Our target is a MerR-family DNA-binding transcriptional regulator from Actinomycetes, possibly just one domain of it. The site is mostly helical, with tyrosines and aliphatic side chains lying among charged residues.

Here is the target: MSTHHLLIEQIADEIAEGRREPPTPDEVGVYADDLPDVSDLSIGAAAQMIGIEATTVRYYEDAGLLSVPRRGNGHRSFDRDALGELLFVHRMRLSGLPVRDIARLQTLLRRDTAEAQRDARELLEAHALEVRRQIAQLQISLAITEHKTDYLAPLDSHHLTQGEQP

And here is our starting minibinder, 76 residues long: SLRERLHKVVKELLAELMGSNIEQFDKIVAIYDELLDEDVSEEEVRAAMRELKARIADLDDPELRERALRAVDAAE

Predicted structure:
């Protein structure tokens, strides 16, 4: 699979250190058309292609979020459709969507009706709003912290400047 | 069995973590996978339980942390 996704921890560290701007939706996008036309991948190969652990893929299946075909010998066999489902579930987890909402979203998107698409959009918009609220709370926390940091900046220079400013 | 009770606790905890804390999720998923093996020894299950308690203590949400610890204690 040709992917452009980045490790979240590396990106977050770079953003926090001021070395990278927060990504746009287009920059984190992984398009369905970019998935390779694979067949019969093992769980380990599928996990590696997405950039996650095989244990996480097994958990998604055990939680009912994936339905992966099995070979005659009982081993999992990932084709392009199964890989697409895995990628979808993983990206929804990364977005912070609760398990019940991921399952509902899958159901809505599979129905492929205008009503289901509208409901799916509304679900995602509500989640985006909640994430934006959480960001705002953290931004307030950061501003408070930085105000205190500025107050405690190098004592000699700031202390003298503050005392001389009319 | 202790393995089965603990496996159920871990499964439910992972469902709650799925939408909120990616770092701890991966660490706890490793415990979940270990407990899937029916051949795991009771000593290994107890070691997994101790590791699980340590990971729960690292959770940022105090209400989830307290609730999860009670669930592990109840399974013990």
């Amino acid at each position: 699979m040709s992917t452009h996704h980045l490790l979240i921890e590396q990106i977050a560290d770079e953003i926090a250190e001021g070395r990278r701007e927060p990504p746009t939706p287009d920059e984190v996008g992984v398009y369905a058309d970019d998935l390779p036309d694979v067949s019969d991948l093992s769980i380990g190969a599928a996990a590696q292609m997405i950039g996650i652990e095989a244990t996480t893929v097994r958990y998604y299946e055990d939680a009912g979020l994936l339905s992966v075909p099995r070979r005659g010998n009982g081993h999992r066999s990932f084709d392009r459709d199964a890989l697409g489902e895995l990628l979808f579930v993983h990206r929804m987890r990364l977005s912070g969507l609760p398990v019940r909402d991921i399952a509902r979203l899958q159901t809505l998107l599979r129905r492929d009706t205008a009503e289901a698409q509208r409901d799916a959009r509304e679900l995602l918009e509500a989640h985006a709003l909640e994430v934006r609220r959480q960001i705002a709370q953290l931004q307030i926390s950061l501003a408070i912290t930085e105000h205190k940091t500025d107050y405690l900046a190098p004592l000699d220079s700031h202390h003298l400047t503050q005392g001389e400013q009319p | 069995s202790l393995r089965e009770r603990l496996h159920k606790v871990v499964k439910e905890l992972l469902a709650e973590l799925m939408g909120s804390n990616i770092e701890q999720f991966d660490k706890i998923v490793a415990i979940y996978d270990e407990l899937l093996d029916e051949d795991v020894s009771e000593e290994e299950v107890r070691a997994a339980m101790r590791e699980l308690k340590a990971r729960i203590a690292d959770l940022d949400d105090p209400e989830l942390r307290e609730r999860a610890l009670r669930a592990v204690d109840a399974a013990e």

Every structure and outcome we discuss is a computed prediction, plausible but untested by experiment.

At the start, binder L14, F25 and Y32 gather around target Y59, while binder M18, I22 and D26 meet target R93. Each step mutates the best design so far, and only improvements carry forward.

## Step 1: A15M, V29L

A15, in binder helix 1, hydrogen-bonds through its backbone to target Y59; V29, in helix 2, rests against target T55. Versus the start, this variant is predicted to be the weaker binder. It has no reliable pose, so contacts cannot tell us why.

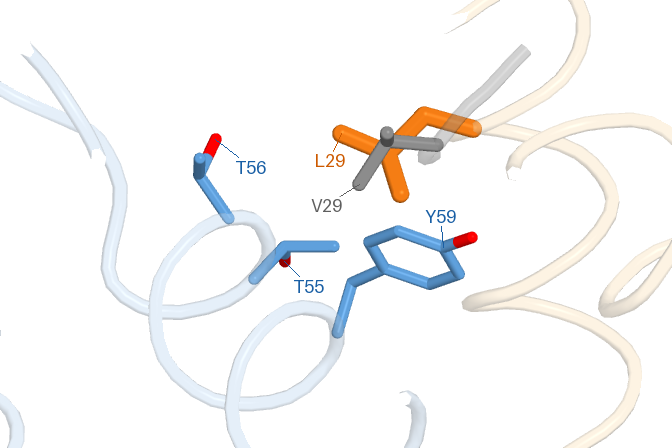
V29L beside target T55, T56 and Y59, with the old side chain gray, the new one orange and target residues blue. In every panel, a dashed line is a polar contact in that particular model; the description keeps to bonds found in a majority of the models.

## Step 2: K11Q, V29L

Now V29L accompanies a mutation of K11, which grazes target Y59 and D62 from helix 1. The pair is predicted to disfavor binding, and its placement is uncertain. Suspicion falls on the shared, longer leucine, though we haven't seen it alone.

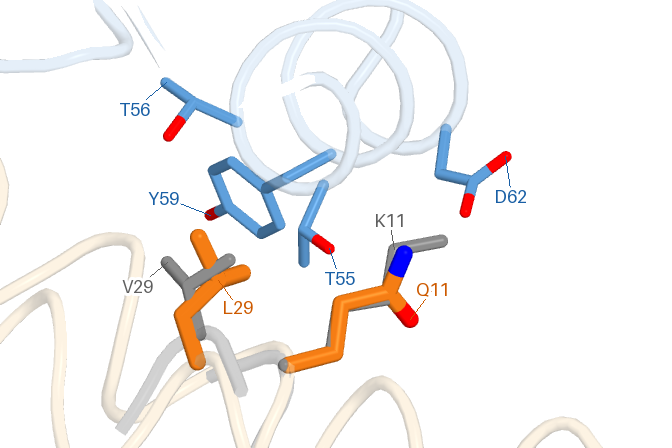
V29L and K11Q with target T55, T56, Y59 and D62.

## Step 3: V45A, M49E

Both residues sit in helix 3, without lasting target contacts. Following these mutations, the modelled complex is about equally stable, so we leave them behind. A few contacts appear elsewhere, but neither new residue engages the target, which may explain the indifference.

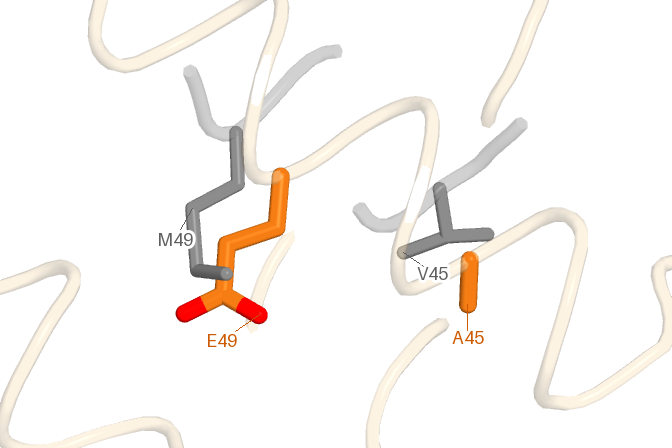
V45A and M49E, with no target residue near enough to draw.

## Step 4: D33P, L36Q

In helix 2, D33 touches target T55 and salt-bridges target R58, while L36 brushes target D62. For this variant, the interface is predicted to bind much as before. P33 still touches target T55, Q36 stays marginal, and binder H7 and K11 gain hydrogen bonds to target D62. Perhaps these compensate, or the lost salt bridge matters little.

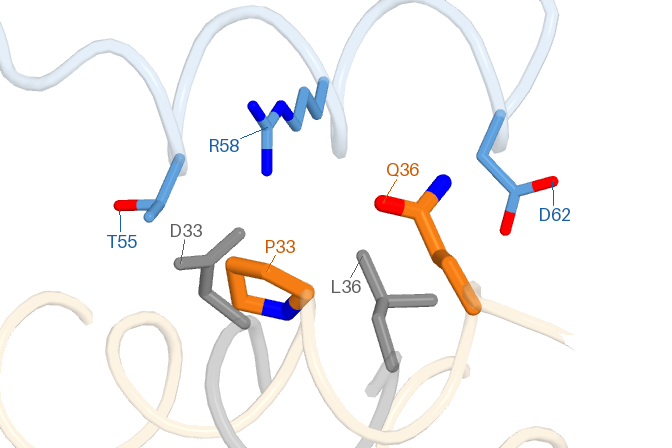
D33P and L36Q near target T55, R58 and D62.

## Step 5: A15E, D33W

Still on the starting design, we replace A15, beside target Y59, and D33, beside target T55 and R58. The variant is predicted to be a far stronger binder, and we keep both mutations.

The pose shifts. W33 lies against target R58, Y59 and D62 and hydrogen-bonds to the backbone of target T55. Binder E15 and E16 salt-bridge target R100, with E15 adding a backbone hydrogen bond, and binder M18 moves onto target P98. Both the broad ring and the complementary charges plausibly help.

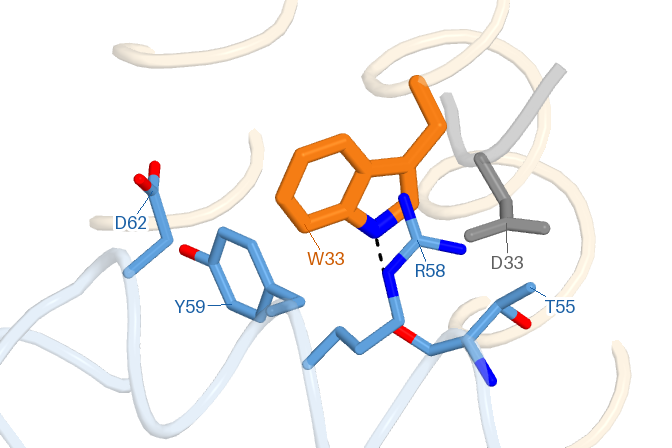
D33W among target T55, R58, Y59 and D62.

## Step 6: E16K, Y32A

E16, in helix 1, pairs with target R100; Y32, in helix 2, contacts target Y59 and hydrogen-bonds to target D62. Applied to the best design so far, these mutations strongly disfavor predicted binding. No dependable pose emerges, but charge repulsion and the missing ring are both reasonable suspects.

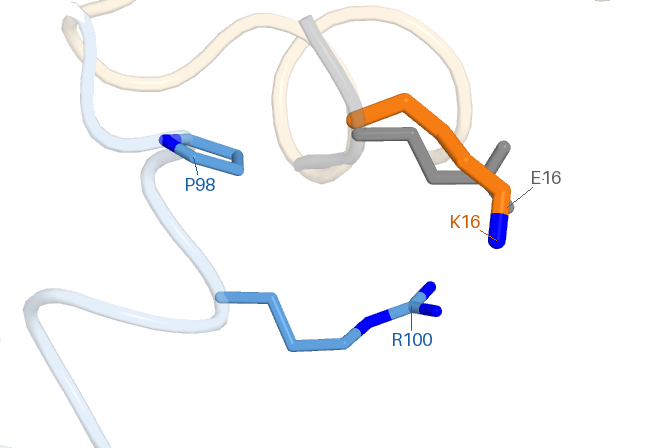
E16K laid onto the earlier pose, near target P98 and R100.

## Step 7: W33D, L36R

W33 covers target R58, Y59 and D62, whereas L36 now has no stable partner. Following these mutations, the computed complex is less stable. D33 regains its salt bridge, and R36 pairs with target D62 but approaches the positive target R58. Binder E15 and E16 lose contacts with target R100. The new ion pairs apparently cannot cover the losses.

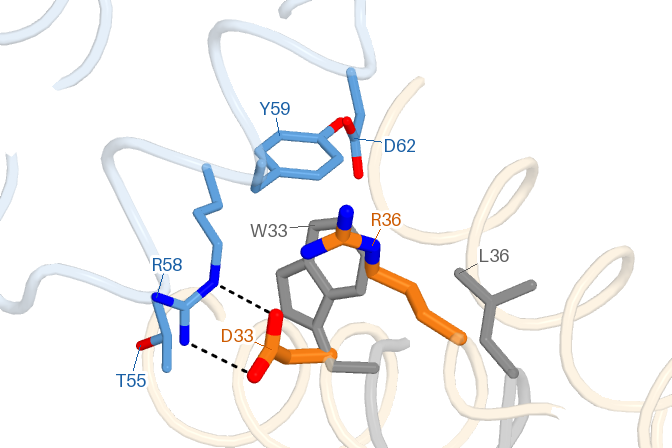
W33D and L36R with target T55, R58, Y59 and D62.

## Step 8: M18V, S20V, W33K

In the binder's loop, M18 leans on target P98 and S20 skims target R93, L94 and G96; W33 lies along target R58. For this variant, the interface is expected to bind far worse. Its pose is unresolved. Lysine may repel that arginine, though either valine could also disturb the loop.

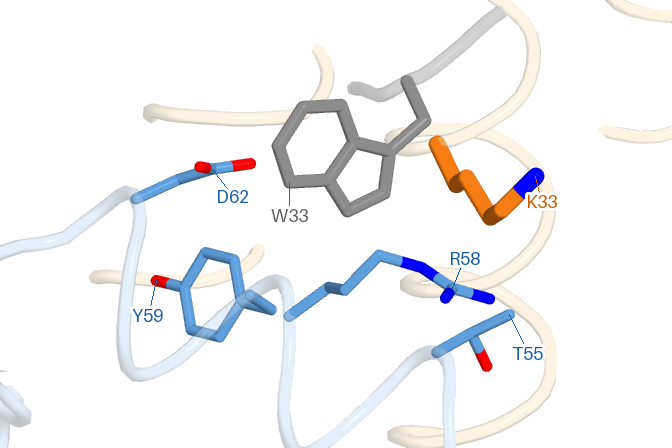
W33K beside target T55, R58, Y59 and D62.

## Step 9: L14K, L17V, V29L

L14, in helix 1, and V29 both press on target Y59, while loop residue L17 grazes target R93, P98 and V99. Versus the best design so far, this is predicted to be a much weaker binder. Without a trustworthy pose, we can only suspect disrupted hydrophobic packing around that tyrosine.

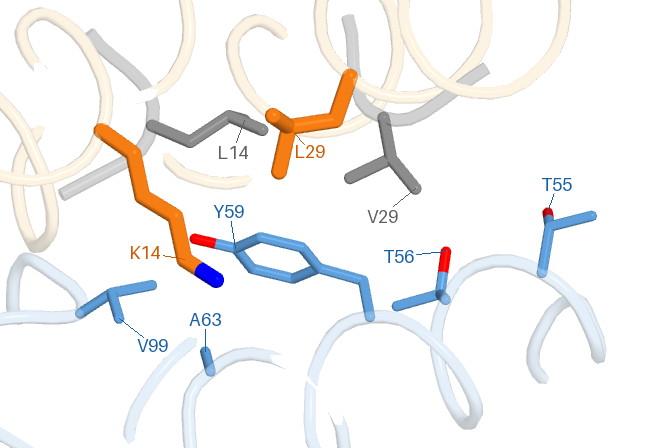
V29L and L14K laid onto the earlier pose, with target T55, T56, Y59, A63 and V99.

## Step 10: L17W, D26T, Y32I

L17 touches the target only lightly; in helix 2, D26 and Y32 hydrogen-bond to target T56 and D62 respectively. Together, the mutations are predicted to disfavor binding sharply, with no clear docking position. Tryptophan might crowd the loop, and isoleucine cannot supply tyrosine's hydrogen bond.

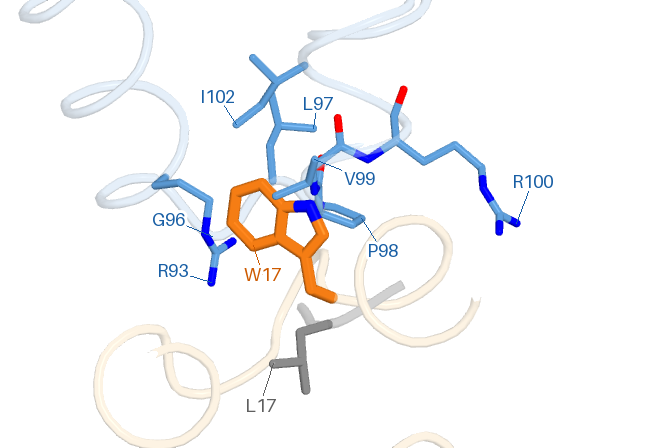
L17W laid onto the earlier pose, near target R93, P98 and V99.

## Step 11: G19N, V29H

Loop residue G19 bonds backbone to backbone with target G96, and V29 meets target Y59. Following these mutations, the modelled complex is far less stable, and its geometry is uncertain. The loop may need glycine's flexibility, or histidine may fit poorly in valine's space.

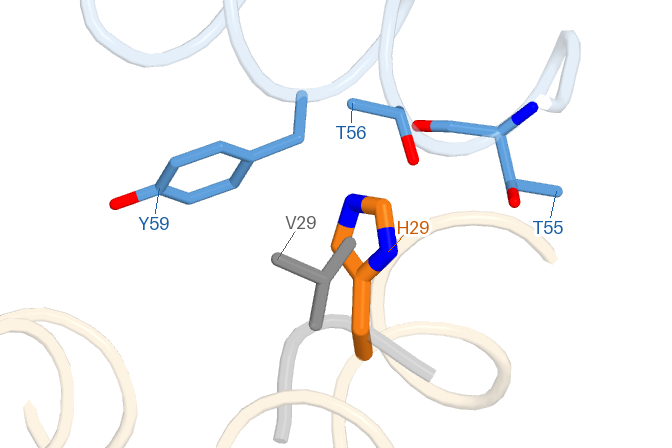
V29H near target T55, T56 and Y59.

## Step 12: E15D, F25A

E15 holds target R100, while F25, in helix 2, nestles among target Y59, Y60, R93 and V99. For this variant, the interface is predicted to bind much worse. We get no reliable pose. Alanine probably leaves a hydrophobic gap, and the shorter acid may also contribute.

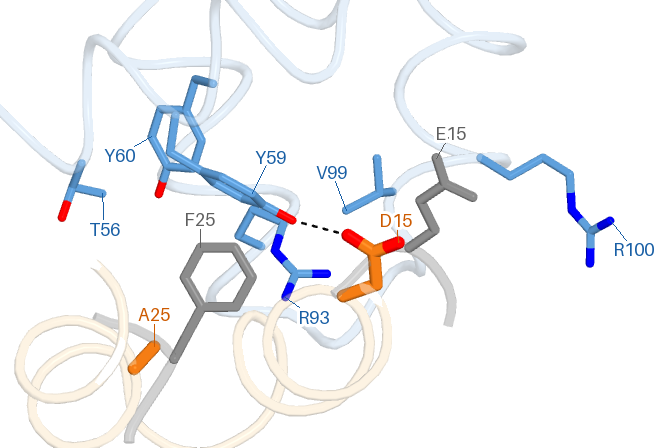
E15D and F25A with target Y59, Y60, R93, V99 and R100.

## Step 13: L17I, D26E, W33Y

L17 is peripheral, D26 bonds to target T56, and W33 spans target R58, Y59 and D62. Versus the best design so far, this variant is predicted to be the stronger binder, so all three mutations carry forward.

I17 stays peripheral. E26 keeps the hydrogen bond and also reaches the backbone of target E53, despite their like charges. Y33 hydrogen-bonds to target D62 and the backbone of target R58 and Y59, while binder Y32 releases target D62. The new hydrogen bonds may explain the gain, but no mutation is isolated.

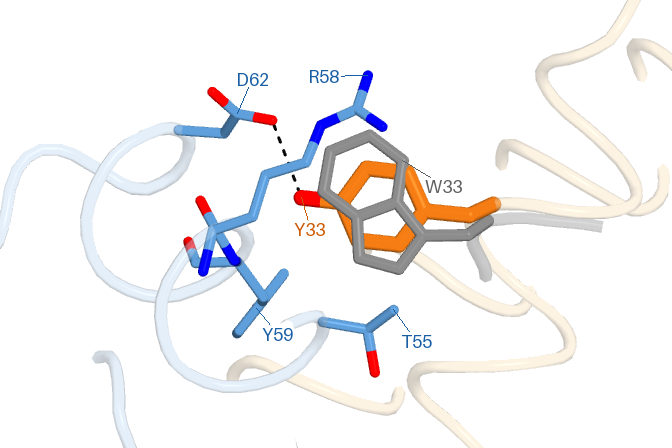
W33Y among target T55, R58, Y59 and D62.

## Step 14: I17Y, F25I

I17 brushes target R93, P98 and V99; F25 sits against target T56, Y59, Y60, R93 and V99. This pair is computed to disfavor binding heavily, leaving the pose in doubt. Isoleucine probably cannot fill the ring's space, although bulk at binder position 17 is again a suspect.

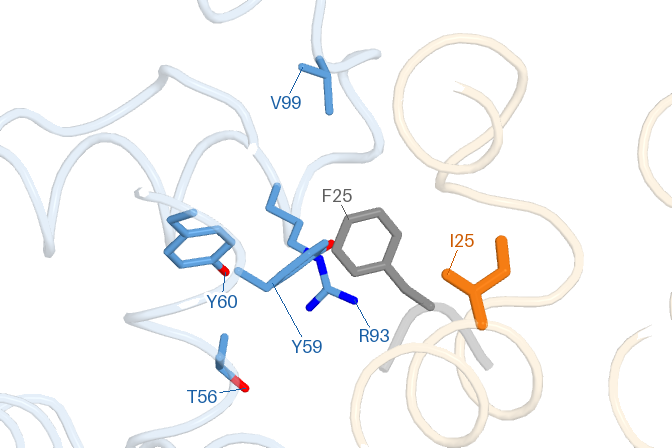
F25I with target T56, Y59, Y60, R93 and V99.

## Step 15: S20P, Y33W

S20 now rests on target L94, and Y33 bonds to target R58, Y59 and D62. Following these mutations, the predicted complex is more stable, and we keep both. P20 stays on target L94, W33 recovers its bond to the backbone of target T55, and binder Y32 again bonds to target D62. Proline may stiffen the loop, while tryptophan may cover more surface.

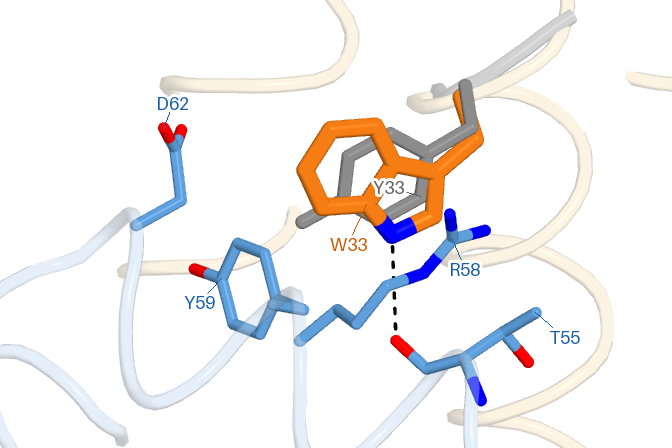
Y33W against target T55, R58, Y59 and D62.

## Step 16: K11Q, E15D, E26D

K11 skims target Y59, E15 makes backbone hydrogen bonds with target V99 and R100, and E26 engages target E53 and T56. For this variant, the interface is predicted to bind far worse. Q11 has no lasting contact, D15 makes only glancing ones, and D26 no longer bonds to the backbone of target E53. Binder G19 also loses its backbone bonds. The shorter acids may unseat the binder, though K11Q could contribute.

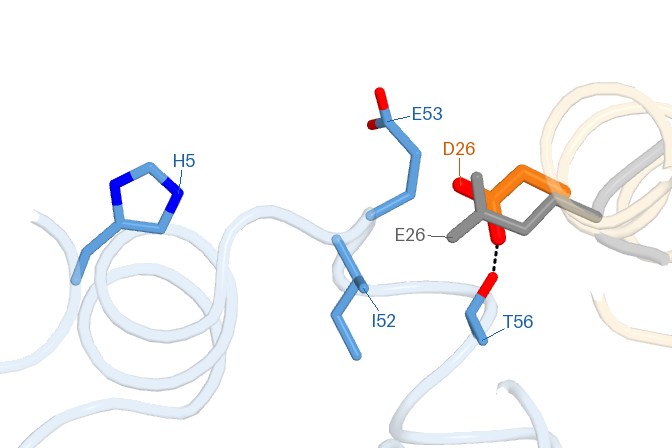
E26D near target H5, I52, E53 and T56.

## What this target wants

The best design overall carries A15E, L17I, S20P, D26E and D33W, and is predicted to bind far better than the start.

Here is its sequence: SLRERLHKVVKELLEEIMGPNIEQFEKIVAIYWELLDEDVSEEEVRAAMRELKARIADLDDPELRERALRAVDAAE

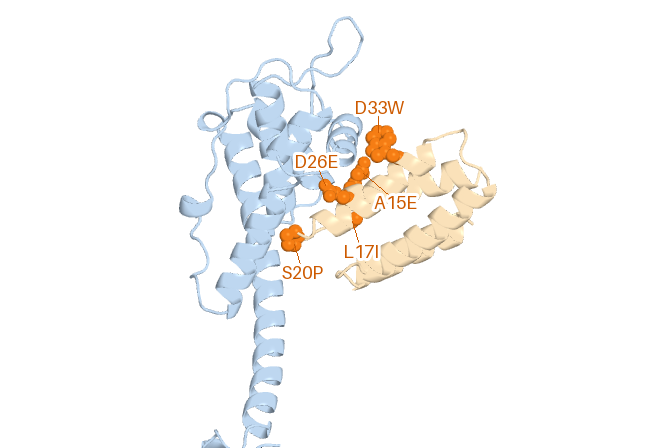
The whole final complex, target pale blue and binder pale orange, with side chains that differ from the start as orange spheres.

The predictions favor surrounding target Y59 with hydrophobic and aromatic side chains: binder L14, F25, V29, Y32 and W33. The last two also offer hydrogen bonds, and tyrosine appears workable at 33. They favor glutamate at binder positions 15 and 26, where the final hydrogen bonds largely involve the target's backbone. Nearby, they favor binder M18 on target P98, binder G19 for backbone bonding, and binder P20 and I22 against target L94.

Because the mutations come in groups, the warnings are inferences. The predictions lean against removing the binder's rings at 25 and 32, enlarging 29, replacing G19, putting a bulky aromatic at 17, or introducing lysine at 14, 16 or 33.